User: What chemical problem does this site pose for a binder?

Model: The target, a CAP domain-containing protein from Flavobacteriaceae, presents a largely helical surface where acidic side chains and a lysine lie among hydrophobic ones. A binder has to cover the greasy parts while accommodating the charges beside them.

User: The binder is a nanobody, with residues numbered sequentially along each chain.

Target: MASEITEDYTIDLNLAKETNWEMAEEITYYINQHRASVGLNPIVIDQQHASAYAVEHTKYMIAIENMNHDNFYYRQQALTYQGAQRVGENVAFGYQDGQSVVRAWLNSPSHKRNIEGDYTHSGFGIVQNSNGSYYFTQLFYKN

Starting nanobody: DVQLQASGGGSVQAGGSLRLSCVASQNIFRNAVMGWYRQVPGSQRERVALIITRIRNYAGSVEGRFTISRDNAKNSIYLQMNNLKPEDSAVYYCRAYDKEDYWGQGTQVTVSS

Here is the predicted structure of the unmutated complex.
């Protein structure tokens, strides 16, 4: 399947409000516990641009019923234009709390590399599909 | 309750064009996932095109020929269908998803050789 992004639209920051913020805070807590245990600085939640882009991607994954990183280059470029130096992304499906998704990510070398990456902030898209299952996008960036 | 009204179907010769329209009865359009699906008798409904804010996704069979667009002021989406082929003949349905699924009634597209 092919996707494209129109360059003419500004992202709607109200998208960020659709994320499950309780779960985003839980995820951040466990990620920062892990980062502290390996001598890394904590990551701060970006409730605005990064979370709006993350929600946009999560809604895309829900619509096509598939986890993926489609259009990641676009999200990377969008955050870079906002001042980010580097961007990373973790996605997940089917977890019901933040602790379980962080455990799963830490058991995956590619996801763990993002959790341990040289980042300062992250945004979240955590949205349920019509069956009650959560899809997750975490966008990391260095400010 | 959201209602979707699809229009613009019809009969056309192969190689022709049609433009489908879908208007939603409420202003859920801004952040809803909206799209077009099609179904031929005896087959499952298949995704044709989706639009989510700025992201557009197309089935491979229509890429380069079909364009989905959105007009937030009119609470509408459109499907511009160019270079139509007999294989594009189907009932076309619009869909909106924002926690709940909403489907339009469908509009027939018939492409003759």
């Amino acid at each position: 399947m092919a996707s494209e992004i129109t360059e003419d639209y500004t992202i709607d920051l109200n998208l960020a409000k659709e994320t499950n913020w309780e779960m985003a805070e839980e995820i951040t807590y466990y990620i920062n516990q892990h980062r502290a245990s390996v001598g890394l600085n904590p990551i701060v939640i970006d409730q605005q641009h990064a979370s709006a882009y993350a929600v946009e991607h999560t809604k895309y994954m829900i619509a096509i019923e598939n986890m993926n990183h489609d259009n990641f280059y676009y999200r990377q470029q969008a955050l870079t234009y906002q001042g980010a130096q580097r961007v990373g992304e973790n996605v997940a499906f089917g977890y019901q709390d933040g602790q379980s998704v962080v455990r799963a990510w830490l058991n995956s070398p590619s996801h763990k590399r993002n959790i341990e990456g040289d980042y300062t902030h992250s945004g979240f898209g955590i949205v349920q599909n019509s069956n009650g299952s959560y899809y997750f996008t975490q966008l990391f960036y260095k400010n | 309750d959201v209602q979707l009204q699809a229009s613009g179907g019809g009969s056309v010769q192969a190689g022709g064009s049609l433009r489908l329209s879908c208007v939603a009865s409420q202003n859920i359009f801004r952040n809803a996932v909206m799209g077009w699906y099609r179904q031929v008798p005896g087959s499952q409904r298949e995704r044709v095109a989706l639009i989510i804010t700025r992201i557009r996704n197309y089935a491979g069979s229509v890429e380069g020929r079909f364009t989905i667009s959105r007009d937030n002021a009119k609470n509408s989406i459109y499907l511009q269908m160019n270079n139509l082929k007999p294989e594009d003949s189907a009932v076309y349905y619009c869909r909106a998803y924002d926690k709940e699924d909403y489907w339009g009634q469908g509009t027939q597209v018939t492409v003759s050789s």

How do they meet?

Model: All structures and effects here are computed predictions, not measurements. The binder's CDR1 lies against target D12, L15 and K59, its CDR2 runs past E56 and Y60, and its CDR3 reaches I62 and S130. Each change is made in the binder, on the best design so far.

User: Does T53→N in CDR2 increase predicted binding, decrease it or leave it unchanged?

Model: It increases it greatly, and the change is carried forward. Threonine touches target L15 and hydrogen-bonds to E56. Asparagine leaves L15, keeps the bond and settles against E56, as does binder I52. Some contacts with the target's N-terminus disappear, so a closer fit around E56 may matter more.

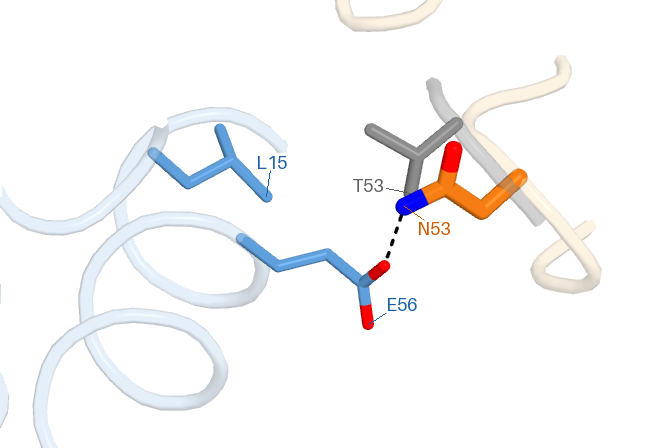
T53→N near target L15 and E56, with the old side chain gray, the new one orange and target residues blue. Each close-up shows one of several predicted models, with close polar atoms joined by dashes; only those that persist from model to model count as bonds in the text.

User: Does the I52→V variant, next door, lose or gain predicted affinity?

Model: It loses a great deal. The shorter valine rests against target K59 and Y60 instead of E56. The pose shifts, and binder N31 loses its hydrogen bond to target D12. Isoleucine's extra carbon may help seat the loop.

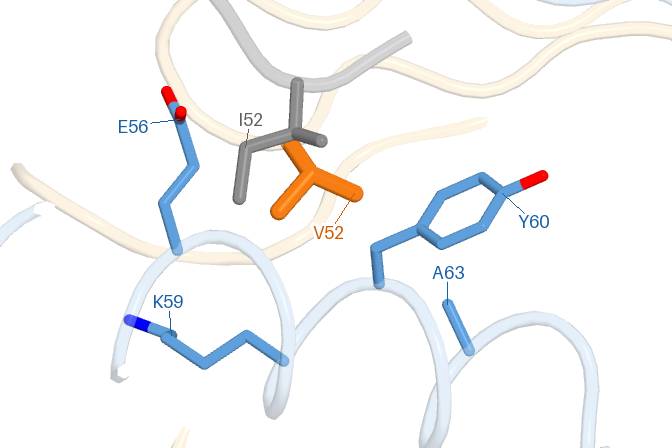
I52→V with target E56, K59, Y60 and A63.

User: True or false: I52→L is predicted to favor binding.

Model: False; predicted binding is about the same, so isoleucine stays. Leucine lies against target E56 just as isoleucine does, suggesting that reach matters more here than branching.

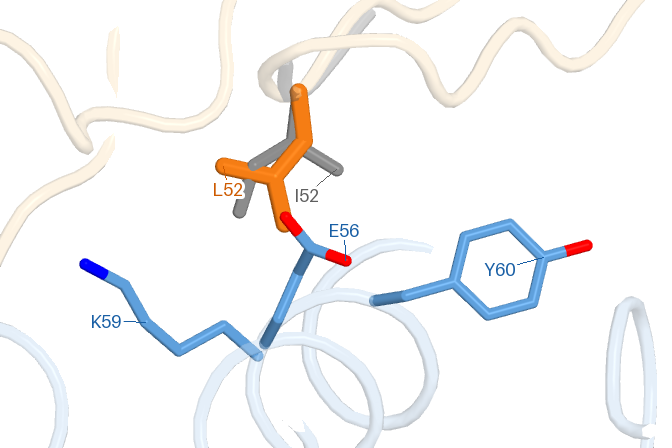
I52→L with target E56, K59 and Y60.

User: Which way does predicted affinity move with N53→E?

Model: Downward. Glutamate touches target L15 and E56, but loses the hydrogen bond to E56 and brings negative charge near D12. A carboxylate probably suits these acidic neighbors less than an amide that can donate hydrogen bonds.

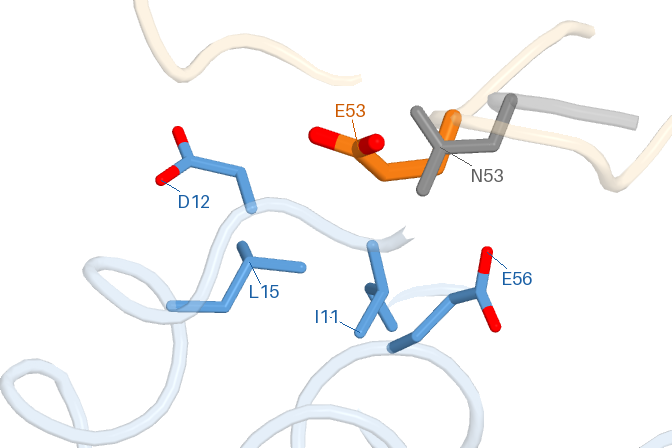
N53→E with target I11, D12, L15 and E56.

User: Is predicted binding lower or higher after N31→D in CDR1?

Model: Much lower. Aspartate keeps the contact with target L15 and the backbone hydrogen bond to K59, but loses asparagine's bond to D12 and sits near both D12 and E18. Repulsion likely outweighs the salt bridges that form elsewhere.

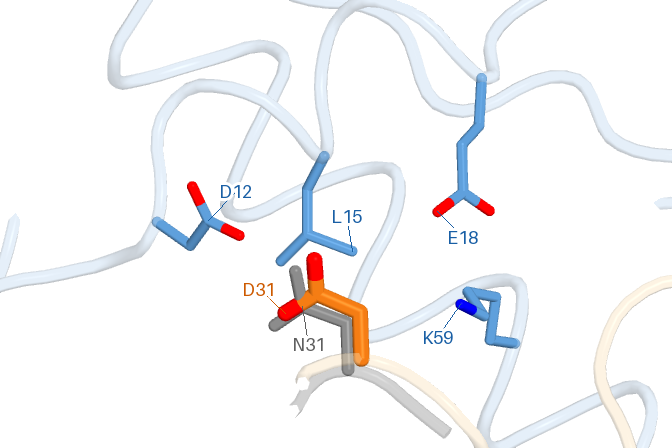
N31→D with target D12, L15, E18 and K59.

User: How would you classify the predicted effect of N57→M in CDR2?

Model: As a decrease in binding. Asparagine lies against target Y60 and hydrogen-bonds to it, whereas methionine only grazes Y60 and I64. The short polar side chain seems the better partner for this tyrosine.

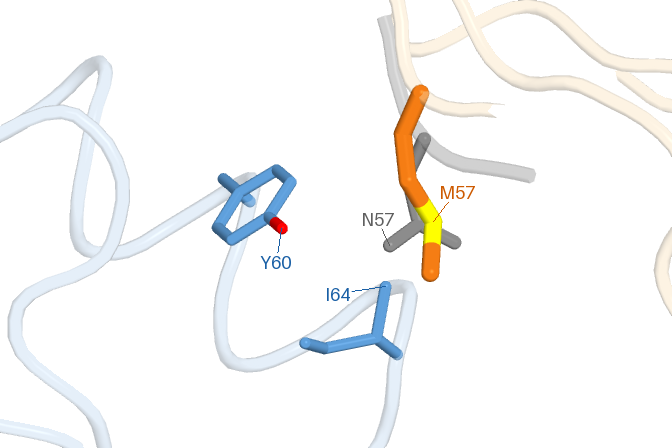
N57→M with target Y60 and I64.

User: Is F29→I in CDR1 expected to lose or gain affinity?

Model: It is expected to lose a lot. Neither side chain touches the target consistently, so the contacts don't explain this. Phenylalanine may support the shape of CDR1.

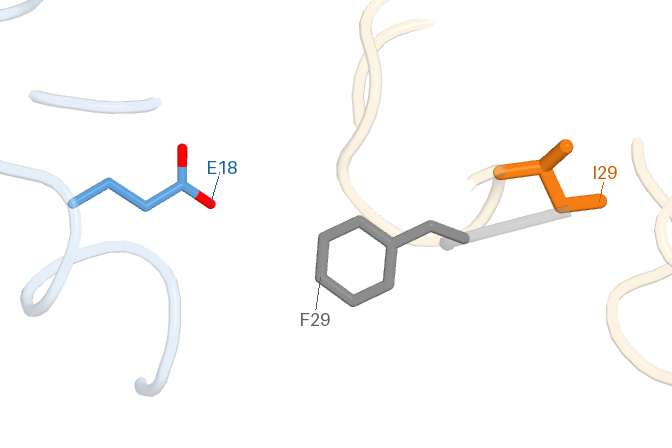
F29→I with target E18.

User: True or false: N57→I would favor binding in the predictions.

Model: False; it is predicted to disfavor binding strongly. Isoleucine touches target M1, Y60 and I64 but cannot hydrogen-bond to Y60. Despite new polar contacts elsewhere, binder V33 leaves target A63 and binder I52 leaves E56. As with methionine, hydrophobic contact seems a poor replacement for the amide.

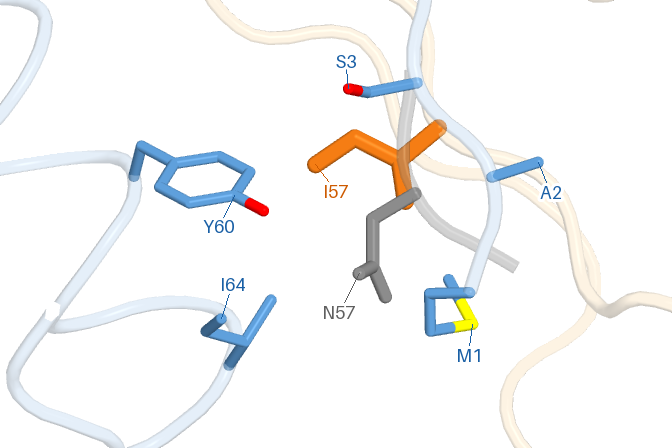
N57→I with target M1, A2, S3, Y60 and I64.

User: Where does R54→Q in CDR2 take the modelled affinity?

Model: Essentially nowhere, and arginine stays. In the best design so far, arginine only brushes target D8, Y9, T10 and Y74. Glutamine rests against D8, and its backbone hydrogen-bonds to that of T6. Positive charge appears dispensable here.

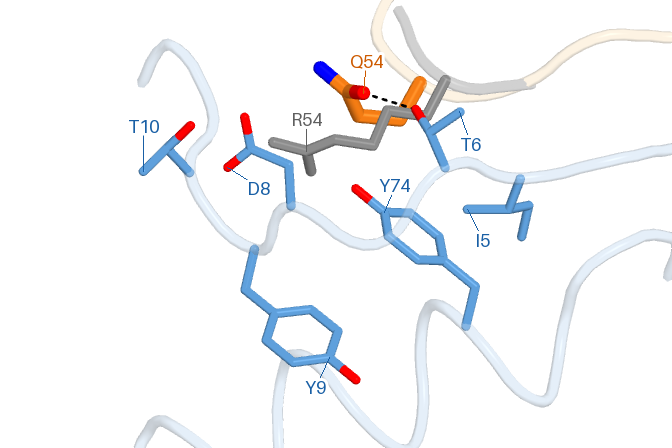
R54→Q with target T6, D8, Y9, T10 and Y74.

User: Is binding computed to be lower or higher after N53→V?

Model: Far lower. Valine cannot hydrogen-bond to target E56 through its side chain and only skims T10, I11, L15 and E56. Binder R54 picks up bonds to E56, evidently without compensating. Like glutamate, valine points to the value of a donor at 53.

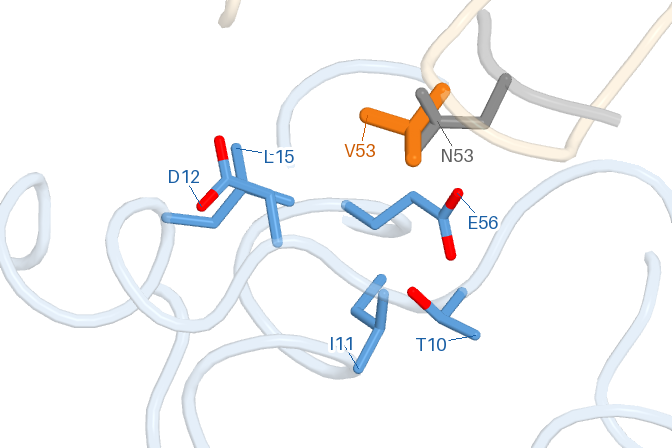
N53→V with target T10, I11, L15 and E56.

User: Does R54→G leave predicted binding increased, decreased or unchanged?

Model: Sharply decreased. Glycine makes the same backbone bond to target T6 as glutamine, but has no side chain to offer D8. Since arginine's contacts are faint, added loop flexibility may be the larger cost.

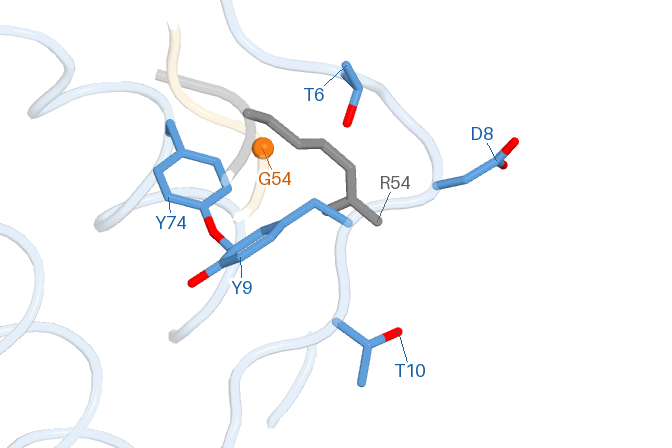
R54→G with target T6, D8, Y9, T10 and Y74.

User: Does I55→T, also in CDR2, bring a predicted loss or gain of affinity?

Model: A loss. Isoleucine nestles among target E56, Y60 and N71, while threonine reaches only Y60 and N71. Being smaller and more polar, it probably fills this spot less well.

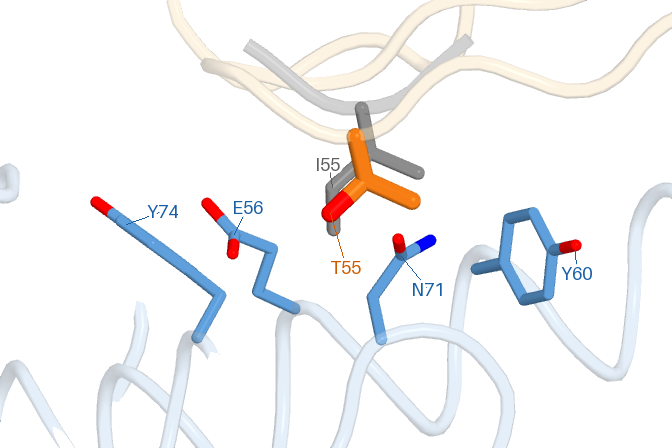
I55→T with target E56, Y60, N71 and Y74.

User: True or false: N31→W is expected to favor binding.

Model: False; it is expected to disfavor binding heavily. The predictions settle on no reliable pose, so tryptophan's contacts are unknown. Its ring may be too bulky for asparagine's place among target D12, L15 and K59.

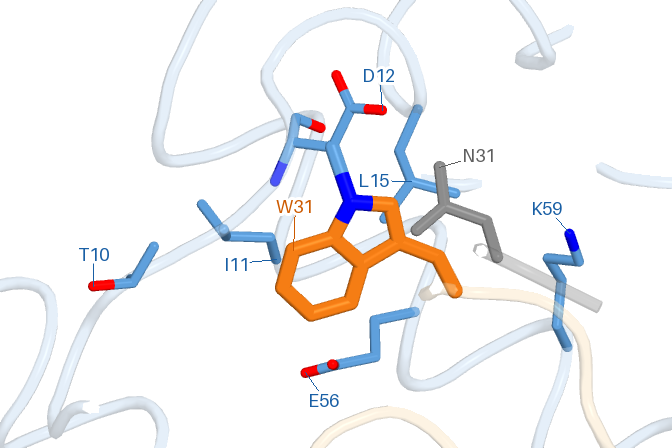
N31→W with target D12, L15, E56 and K59.

User: In which direction does D98→K in CDR3 move predicted affinity?

Model: It stays about level, so aspartate remains. Aspartate forms a salt bridge with target K59 but sits near the like charge of E18. Lysine makes no lasting contact, while binder R30 pairs with target D12. The lost attraction and relieved repulsion may roughly cancel.

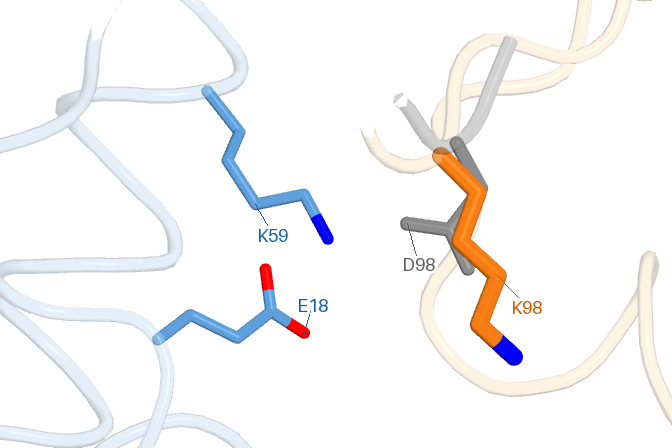
D98→K with target E18 and K59.

User: Is modelled binding lower or higher with I55→F?

Model: Lower. Phenylalanine keeps target E56 and N71 but trades Y60 for Y74, and contacts gained elsewhere don't make up the difference. The flat ring may fit beside Y60 less well than isoleucine does.

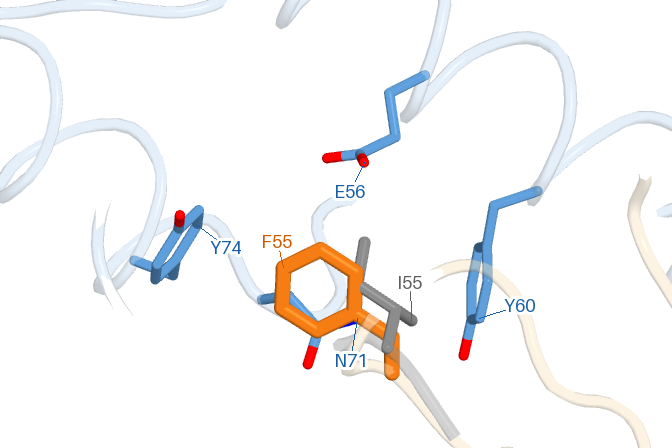
I55→F with target E56, Y60, N71 and Y74.

User: How would you classify the effect of I55→R on predicted binding?

Model: As a large decrease. Arginine still touches target Y60 and N71 and hydrogen-bonds to the E56 backbone, but it brings positive charge near target R75. Binder N53 also stops resting against E56. Together with threonine and phenylalanine, this suggests a spot suited to a medium aliphatic side chain.

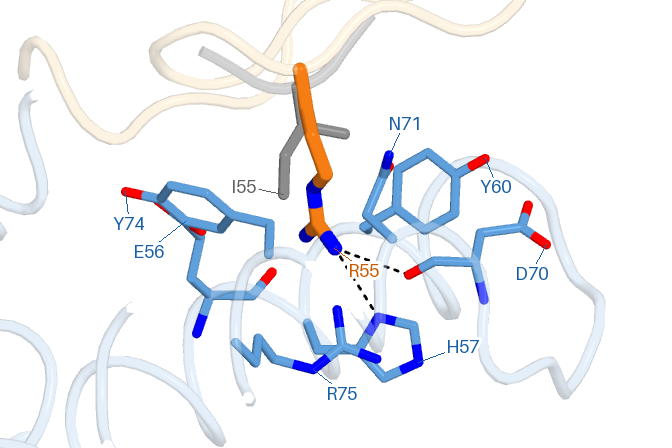
I55→R with target E56, Y60, N71 and R75.

User: Does the R54→K variant lose or gain predicted affinity?

Model: It gains, and becomes the best design so far. Lysine lies against target D8, which arginine only brushes, although binder N53 and I55 lose some contact with E56. Glutamine also reaches D8 without a gain, so that contact alone is not the explanation; pairing it with a positive charge may be.

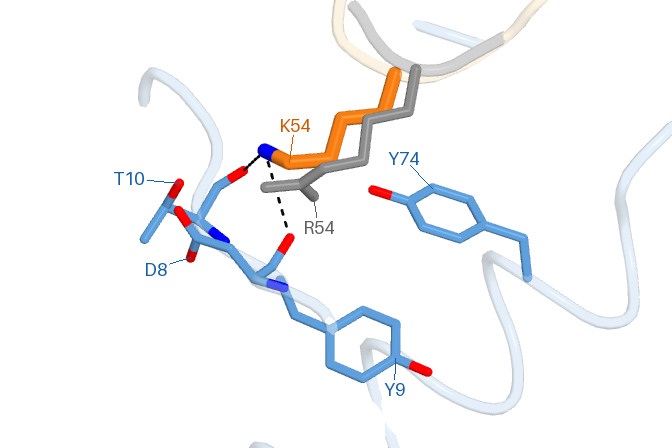
R54→K with target D8, Y9, T10 and Y74.

User: True or false: Y97→W in CDR3 is predicted to favor binding.

Model: True; predicted binding improves, and the change is kept. Tyrosine rests against target I62 and hydrogen-bonds to the Q128 backbone. Tryptophan keeps I62, adds K59 and bonds to S130 instead. Its broader ring probably covers more nonpolar surface, including the lysine's carbon chain.

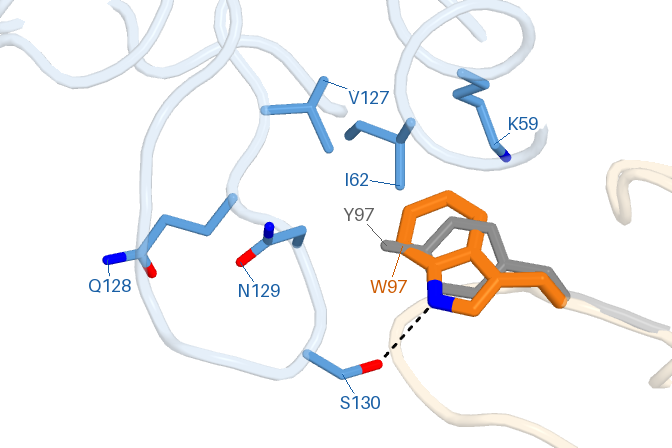
Y97→W with target K59, I62, Q128 and S130.

User: Which design comes out best overall?

Model: The one carrying T53→N, R54→K and Y97→W. It is predicted to bind far better than the starting nanobody, with a confidently modelled interface.

Final nanobody: DVQLQASGGGSVQAGGSLRLSCVASQNIFRNAVMGWYRQVPGSQRERVALIINKIRNYAGSVEGRFTISRDNAKNSIYLQMNNLKPEDSAVYYCRAWDKEDYWGQGTQVTVSS

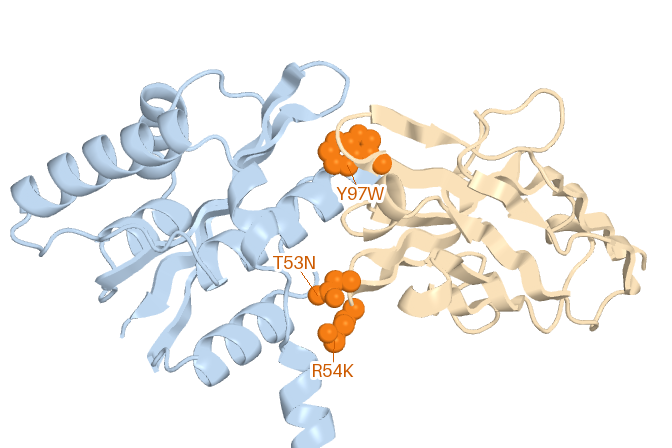
The final complex, with the target pale blue, the binder pale orange and the side chains that differ from the start as orange spheres.

User: What does this target want from a binder?

Model: The predictions favor small, neutral hydrogen-bonding side chains at several binder positions: asparagine at 53 for target E56, at 57 for Y60, and at 31 beside L15 and K59. Lysine suits 54, where in the final design it meets target D8 and hydrogen-bonds to T10.

For the nonpolar contacts, they favor isoleucine or leucine at binder 52, isoleucine at 55 against target Y60, N71 and Y74, and tryptophan at 97 over K59 and I62. Binder V33, R47 and L50 cover target A63 and I64, though no variant tests them. Binder F29 is worth keeping despite its lack of steady contact, while 98 tolerates either aspartate or lysine.

They disfavor acids at 31 and 53, near target D12, and hydrophobic replacements for the asparagines at 31, 53 and 57. They also disfavor shortening 52 to valine, glycine at 54, and a polar, aromatic or positively charged side chain at 55.